The target was an EthD family reductase from Betaproteobacteria, possibly a single domain of the full protein. Its site was mainly helical, running from Asp17 to Lys33, with a nonpolar patch at Val24 and Ile28 beside the exposed backbone of Gly25 and Gly29. Val42 and Arg44 bordered it from a strand, and Glu76 and Tyr80 from another helix. The binder was a 116-residue nanobody, numbered sequentially along its chain. All structures and binding outcomes here were computed, and nothing was measured.

Target sequence: MIKVVSLWALPAGMSEDEFESWYVGKHIGDAQKIPGLRRYTVNRVVPEERANTRFYRMAELGFDTMDAARAAFESEEWRYAFADAKRYIGEFMRFYFDSTDIKR

Starting design: QVQLQESGGGLVQAGGSLRLSCVASGRSISNDKVVWFRQAPGKERKFVAAILDDTLFYAESVKGRFTISRDNAKNTVHLQMNSLKPEDTAVYYCHSYDVSKREDYWGKGTQVTVSS

Structure prediction before any mutation:
Amino acid sequence: MIKVVSLWALPAGMSEDEFESWYVGKHIGDAQKIPGLRRYTVNRVVPEERANTRFYRMAELGFDTMDAARAAFESEEWRYAFADAKRYIGEFMRFYFDSTDIKR
Amino acid sequence: QVQLQESGGGLVQAGGSLRLSCVASGRSISNDKVVWFRQAPGKERKFVAAILDDTLFYAESVKGRFTISRDNAKNTVHLQMNSLKPEDTAVYYCHSYDVSKREDYWGKGTQVTVSS
């Protein structure tokens, strides 16, 4: 399983409320449409930890293969979602992991 | 054409409850991302709650007090607001996003006033 992790900060001057209205109301739906997406988890830094990091949210996207992940990020669906996201995302990092789930 | 209509606002004492409704006409919103937000005079618009299919999102300030729900048979999204505080006083707006068409729809808002 390939897991893509995206971390980002709020842009300078943007409130959490403005970001959340866009993120939840539009972005998640657009991102769900990218091809080959098998799993999608959205994460928000817990309130108690907001002062301890510059990052605000993290997304996890699961794909079967690296080729599937690359095709997803070259898709029209992603290009639209990313272009729409540009004014809502400050510092941004993306990582690709070979992921293994451990049974509980 | 497509319209969203909020209702259920009004004047209520602190500690009371209100139930807001957002009714859509002109299309089904059963597959839309629906967001409630609020705006107090002179303040920026604030996210309150959202429903994406069966997934629910809440602003921290309303968790445990507000509940969002969808009634697809009536093409309606509700916001149940309990334990209301004066700080909840605002105009409440619903917003619906059609992912397939990439189109936004907005209601005109309903006033909620919570007295001390």
């Amino acid at each position: 399983m390939i897991k893509v992790v995206s971390l980002w900060a709020l842009p300078a001057g943007m409130s959490e409320d403005e970001f959340e209205s866009w993120y939840v109301g539009k972005h998640i739906g657009d991102a769900q449409k990218i091809p080959g997406l098998r799993r999608y988890t959205v994460n928000r830094v817990v309130p108690e930890e907001r002062a301890n990091t510059r990052f605000y949210r993290m997304a996890e996207l699961g794909f079967d293969t690296m080729d599937a992940a690359r095709a997803a990020f070259e898709s029209e669906e992603w290009r639209y979602a990313f272009a729409d996201a540009k004014r809502y995302i400050g510092e941004f990092m993306r990582f690709y992991f070979d992921s293994t789930d451990i049974k509980r | 054409q497509v319209q969203l209509q909020e209702s259920g606002g009004g004047l209520v004492q602190a500690g009371g409850s209100l139930r807001l409704s957002c009714v859509a006409s002109g299309r089904s919103i059963s597959n839309d991302k629906v967001v409630w937000f609020r705006q107090a005079p002179g303040k920026e618009r604030k996210f309150v709650a959202a429903i994406l299919d069966d997934t629910l999102f809440y602003a921290e300030s309303v968790k445990g007090r507000f509940t969002i729900s969808r009634d697809n048979a009536k093409n309606t999204v509700h916001l149940q607001m309990n334990s209301l505080k004066p700080e909840d006083t605002a105009v409440y707006y619903c917003h619906s996003y059609d992912v397939s068409k990439r189109e936004d729809y907005w209601g005109k808002g309903t006033q909620v006033t919570v007295s001390s």

In the starting model, the binder's framework residue Phe47 lay against target Glu20, Ser21 and Val24, and its Glu60 formed a salt bridge with target Arg44. CDR2 covered the nonpolar patch, CDR1 reached target Gly29 and Gln32, and CDR3 extended from target Lys26 and Asp30 to Glu76 and Tyr80. Each variant was compared with the working design, the best found up to that point. All changes were made in the binder.

Valine in place of Leu52, in CDR2, appeared to have little effect on predicted binding. Leucine had touched target Val24 and Ile28, whereas the shorter valine reached only Val24. The neighbouring binder residue Asp53 gained a hydrogen bond to target Gln32, which may have offset the lost packing. The change was not kept.

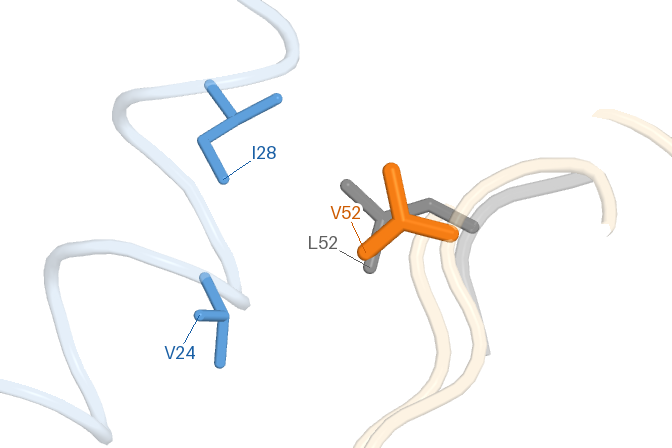
Valine in place of Leu52 beside target Val24 and Ile28, with the old side chain in gray, the new one in orange and target residues in blue. Here and below, any dashes link polar atoms that lie close in one sampled model; only those that persist from model to model count as bonds in the text.

Glutamate in place of Asp54, also in CDR2, looked like an even trade in the predictions. Neither residue made a steady contact with the target, so lengthening the side chain while keeping its charge probably altered little at the interface. Asp54 was retained.

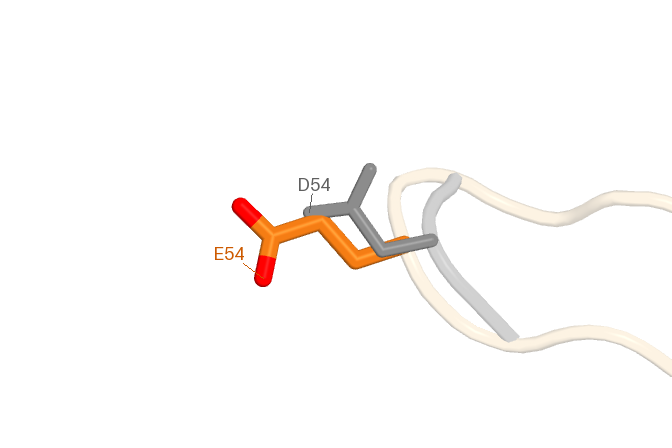
Glutamate in place of Asp54, with no target residue close enough to be drawn.

Introducing tyrosine in place of Phe57, in CDR2, greatly lowered the predicted affinity. Phenylalanine had rested on target Val24, Ile28 and Val42, but the variant could not be placed on the target with confidence. Tyrosine adds only a hydroxyl, which may have been too bulky or too polar to bury against this hydrocarbon surface. The change was discarded.

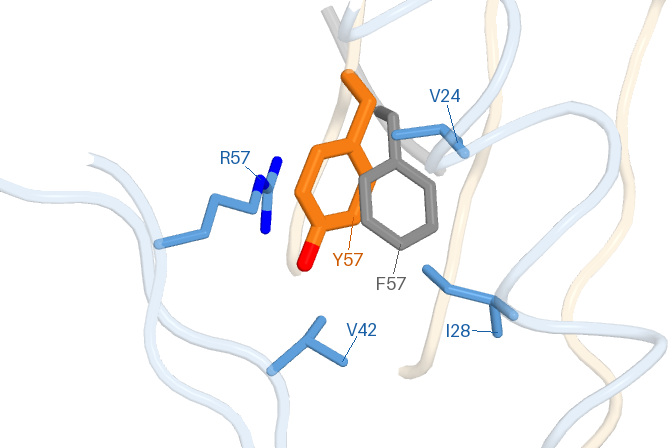
Tyrosine in place of Phe57, with target Val24, Ile28, Val42 and Arg57.

The variant with threonine in place of Leu56 (CDR2) and proline in place of Val99 (CDR3) was predicted to bind far less strongly. Leu56 had made no lasting target contact, while Val99 had lain against target Gly29 and Lys33. No reliable pose emerged. Either change could have reshaped its loop, and this variant could not separate them. Both were dropped.

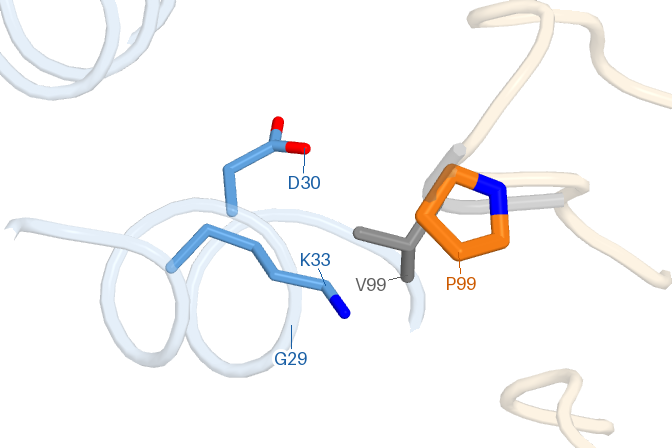
Proline in place of Val99, laid onto the earlier design's pose, with target Gly29, Asp30 and Lys33.

Glutamine in place of the binder's Lys33, in CDR1, appeared to leave predicted binding unchanged. Lysine had touched target Gly29 and hydrogen-bonded to Gln32. Glutamine instead bonded to the backbone of target Val24 and Gly29 and sat against Gly25, while binder Phe57 lost touch with target Val42. One set of polar contacts seemed to have replaced another of similar value, and the lysine stayed.

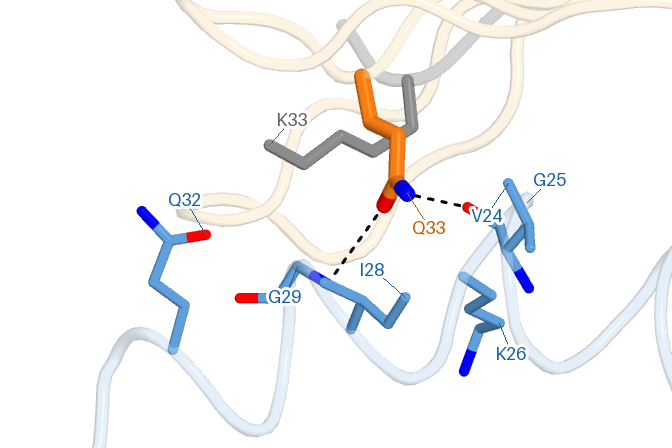
Glutamine in place of binder Lys33, with target Val24, Gly25, Gly29 and Gln32 among the residues drawn.

Tryptophan in place of Tyr97, in CDR3, looked like a major setback for computed binding. Tyrosine had packed against target Lys26 and Asp30 and made a hydrogen bond to Asp30. With tryptophan, the model found no convincing arrangement of the complex. The larger ring lacks the hydroxyl and may have been unable to reproduce either the fit or the bond. Tyr97 was retained.

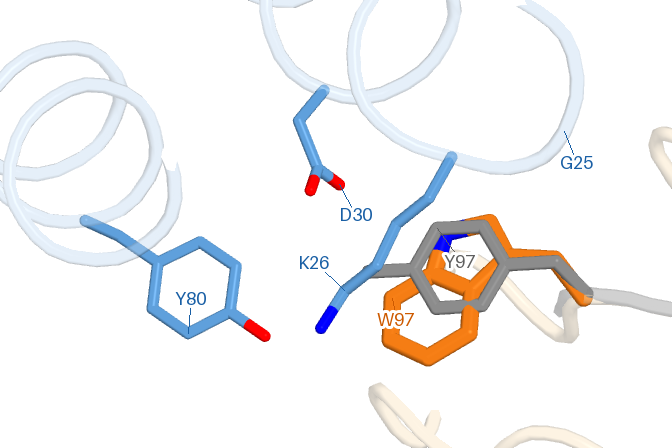
Tryptophan in place of Tyr97, laid onto the earlier design's pose, with target Gly25, Lys26, Asp30 and Tyr80.

Introducing isoleucine in place of Leu52 together with arginine in place of Tyr97 sharply reduced the predicted affinity. The pose became uncertain, leaving no clear successor to the leucine's contacts with target Val24 and Ile28 or the tyrosine's with Lys26 and Asp30. Arginine could in principle pair with Asp30, but would also bring positive charge near Lys26. The earlier single changes made position 97 the likelier cause, although neither change was isolated here. Neither was kept.

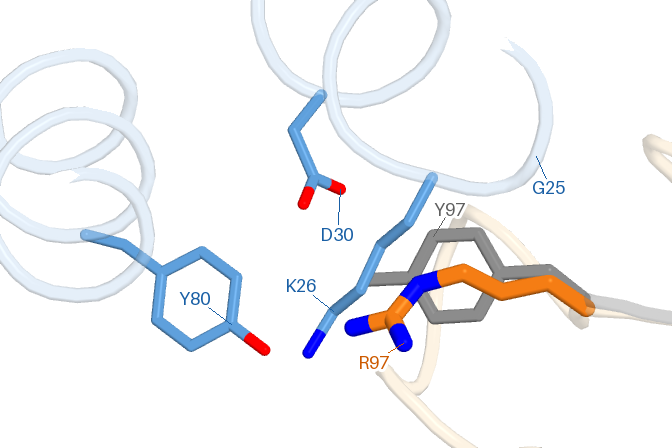
Arginine in place of Tyr97, laid onto the earlier design's pose, with target Gly25, Lys26, Asp30 and Tyr80.

The variant with methionine in place of Val34 (CDR1) and aspartate in place of Ser100 (CDR3) was expected to bind more strongly. Position 34 had no steady target contact before or after. Ser100 had none either, but aspartate formed a salt bridge with target Lys33. That charge pair was a plausible source of the gain, though an indirect effect of the methionine could not be excluded. This variant became the working design.

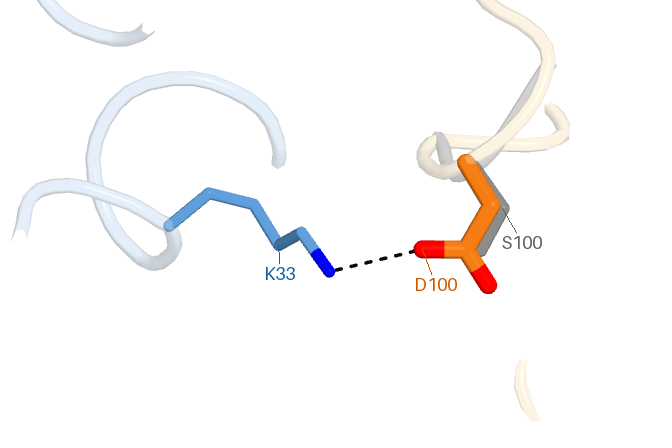
Aspartate in place of Ser100, with target Lys33.

Isoleucine in place of Phe57 appeared to make little difference to modelled binding. It kept the contact with target Val24 but no longer reached Ile28 or Val42. Elsewhere, the backbone of binder Arg45 bonded to target Ser21, binder His95 met target Gly25, and binder Lys63 no longer lay near the like-charged target Arg44. These adjustments may have compensated for the smaller side chain. Phe57 remained.

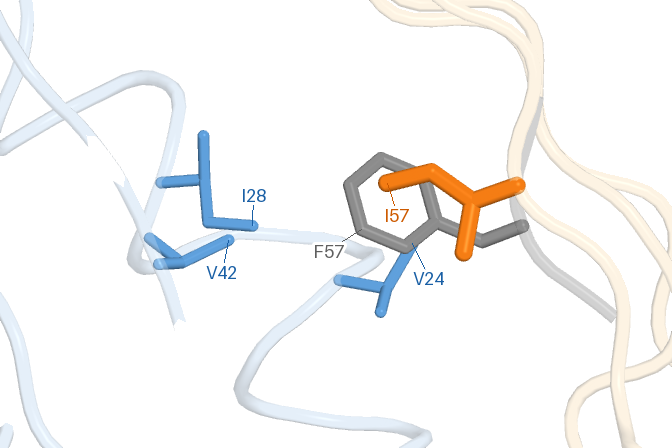
Isoleucine in place of Phe57, with target Val24, Ile28 and Val42.

Valine in place of Phe57 also came out about level in predicted binding. The binder adopted a different pose, however, with valine against target Ser21, Val24 and Gly25. Smaller nonpolar residues thus seemed tolerable where tyrosine had not been, although they did not preserve the same packing. The working design was unchanged.

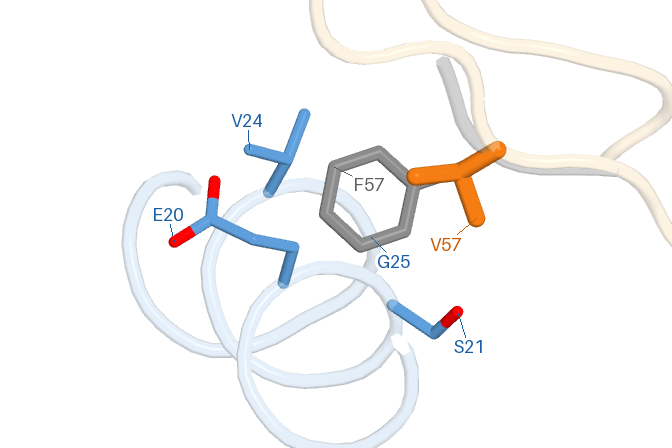
Valine in place of Phe57, with the old binder laid onto the new pose, beside target Glu20, Ser21, Val24 and Gly25.

Introducing methionine in place of Tyr97 lowered the predicted affinity severely. In the working design, tyrosine both packed against and hydrogen-bonded to target Lys26 and Asp30, whereas the methionine variant had no dependable pose. A flexible nonpolar chain was evidently no better a substitute than tryptophan, suggesting that the site favored a ring of tyrosine's size with a hydroxyl at its tip. The change was rejected.

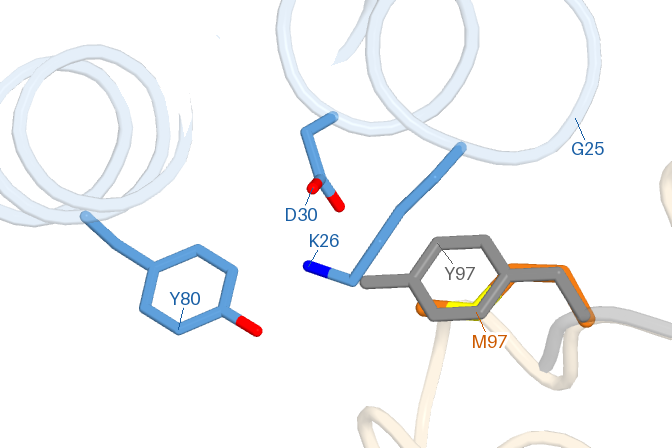
Methionine in place of Tyr97, laid onto the earlier design's pose, with target Gly25, Lys26, Asp30 and Tyr80.

The variant with valine in place of the binder's Lys33 was predicted to bind more tightly. Valine gave up the hydrogen bond to target Gln32 and settled against Gly25. The gain came even though binder Leu52 lost contact with target Ile28, and Phe57 with Val42. Glutamine had also reached Gly25 without benefit, so the advantage may have come from placing a compact nonpolar group against the flat helix surface at this glycine. Val33 was carried forward.

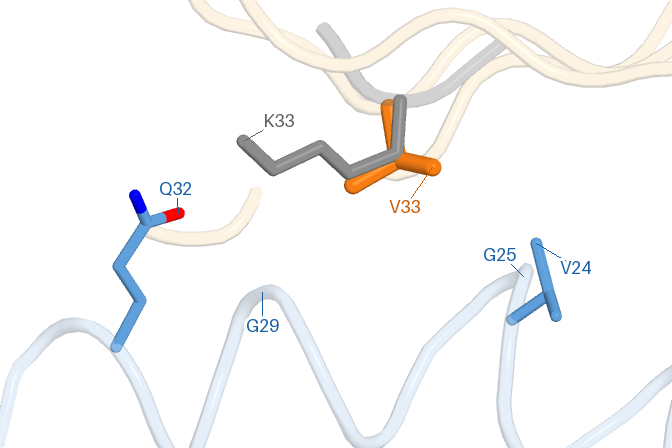
Valine in place of binder Lys33, with target Val24, Gly25, Gly29 and Gln32.

Proline in place of Val99, this time alone, appeared to have no real effect on predicted binding. It lay against target Gly29 and Lys33 just as valine had. This tolerance cast suspicion on Thr56, or on the combination, in the earlier paired variant, although the working design had changed since then. Val99 was retained.

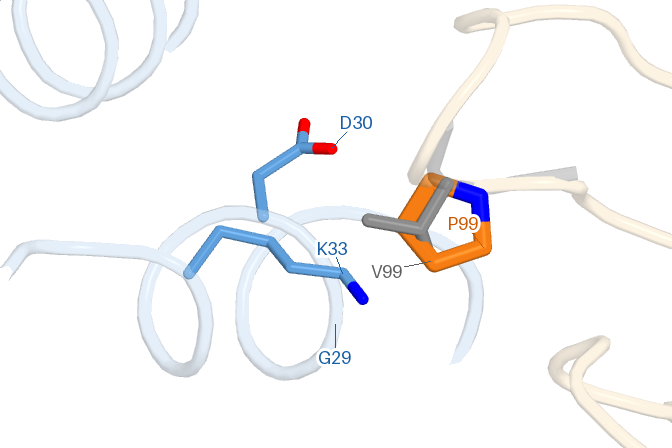
Proline in place of Val99, with target Gly29, Asp30 and Lys33.

Asparagine in place of Asp53 with serine in place of Thr55, both in CDR2, looked like an improvement in computed binding. Position 53 only grazed target Gln32 before and after, and position 55 made no steady contact, so their own contacts did not explain the result. Elsewhere, binder Leu52 regained target Ile28, Phe57 regained Val42, and Glu60 came against target Pro47. The loop may have seated better, but neither change could be credited alone. Both entered the working design.

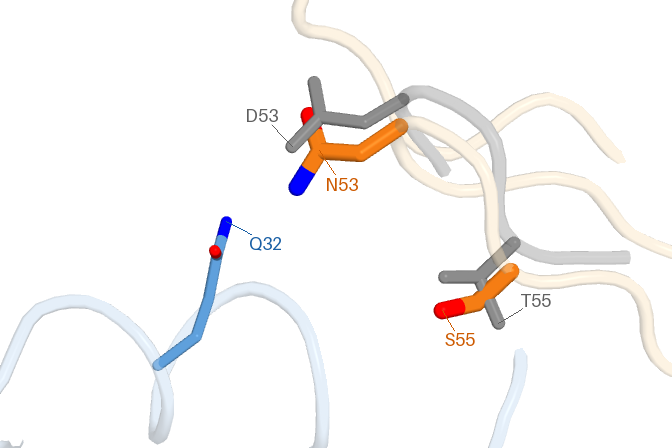
Asparagine in place of Asp53 and serine in place of Thr55, with target Gln32.

Introducing histidine in place of Val99 kept the predicted affinity about the same. Histidine preserved the packing against target Gly29 and Lys33 and added a hydrogen bond to Gln32. The extra bond brought no clear benefit, perhaps because it merely replaced bonds to water. The change was not adopted.

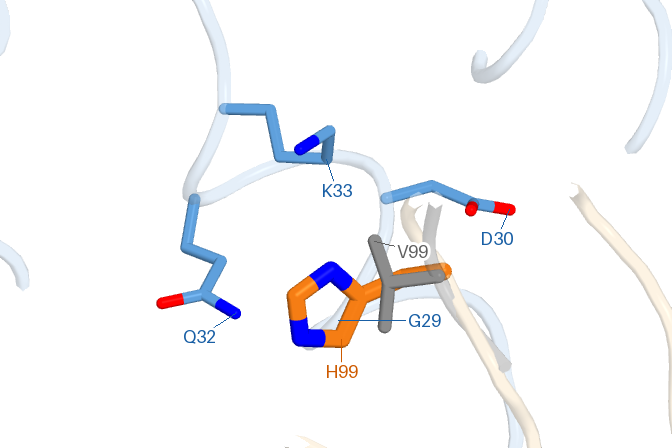
Histidine in place of Val99, with target Gly29, Asp30, Gln32 and Lys33.

The variant with threonine in place of Ser28 (CDR1) and glycine in place of Arg102 (CDR3) was expected to bind less strongly. Position 28 had no steady target contact in either form. Arginine had formed a salt bridge with target Glu76 and lain against Tyr80, and glycine did neither. Binder Asp100 also lost its salt bridge to target Lys33, which bonded instead to the backbone of binder Val99. Losing the arginine was the likelier cause, though it was not tested alone. Both changes were discarded.

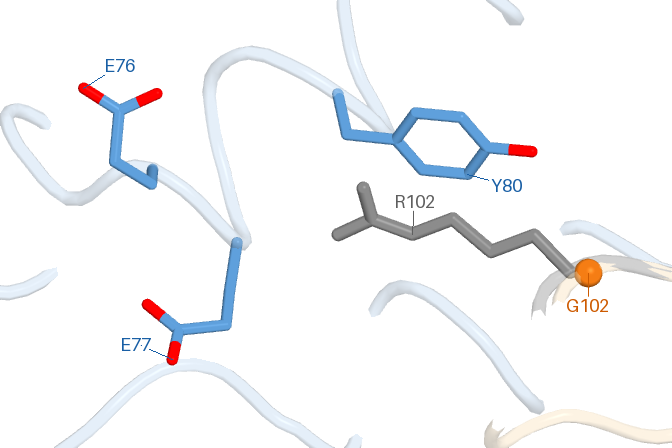
Glycine in place of Arg102, with target Glu76, Glu77 and Tyr80.

Serine in place of Leu52 with methionine in place of Phe57 appeared to weaken predicted binding. Leucine had packed against target Ile28 and Gln32, whereas serine only hydrogen-bonded to Gln32. Methionine kept target Val24 and Ile28 but missed Val42. Binder Val33 also left target Gly25, and binder Glu44 gained a hydrogen bond to target Ser15 while approaching the like-charged Asp17. Thinner cover of the nonpolar patch may explain the decline, which could not be assigned to either change. Neither was kept.

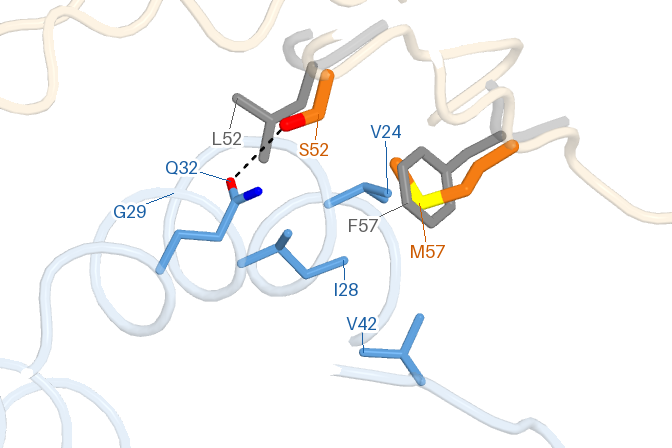
Methionine in place of Phe57 and serine in place of Leu52, with target Val24, Ile28, Gly29, Gln32 and Val42.

The best design overall carried Val33, Met34, Asn53, Ser55 and Asp100. It was predicted to bind far better than the starting design, and its interface was modelled with confidence.

Final design: QVQLQESGGGLVQAGGSLRLSCVASGRSISNDVMVWFRQAPGKERKFVAAILNDSLFYAESVKGRFTISRDNAKNTVHLQMNSLKPEDTAVYYCHSYDVDKREDYWGKGTQVTVSS

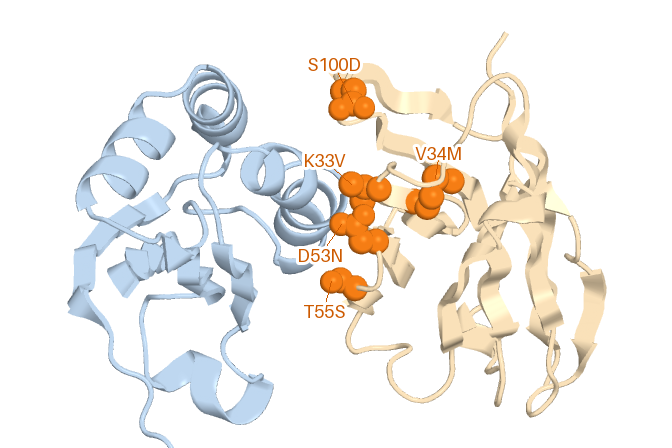
The whole final complex, with the target in pale blue, the binder in pale orange and the side chains that differ from the start as orange spheres.

Taken together, the predictions favored a nonpolar centre flanked by matched charges. At the centre, binder Phe57 covered target Val24, Ile28 and Val42, Leu52 met Ile28 and Gln32, and a compact valine at position 33 suited target Gly25. Framework Phe37 and Phe47, never varied, extended this packing toward target Ser21. Tyrosine was strongly preferred at binder position 97, where it both packed and bonded with target Lys26 and Asp30, while position 99 accepted valine, proline or histidine.

Around the edge, the favored design placed an acid at binder position 100 opposite target Lys33 and an arginine at 102 against target Glu76 and Tyr80. The untested binder residues Lys46 and Glu60 paired with target Asp17 and Arg44. The predictions argued against replacing Tyr97, adding a hydroxyl to Phe57, giving up Leu52 and Phe57 together and, less certainly, removing the side chain of Arg102. Additional hydrogen bonds to target Gln32 were not in themselves enough to improve predicted binding.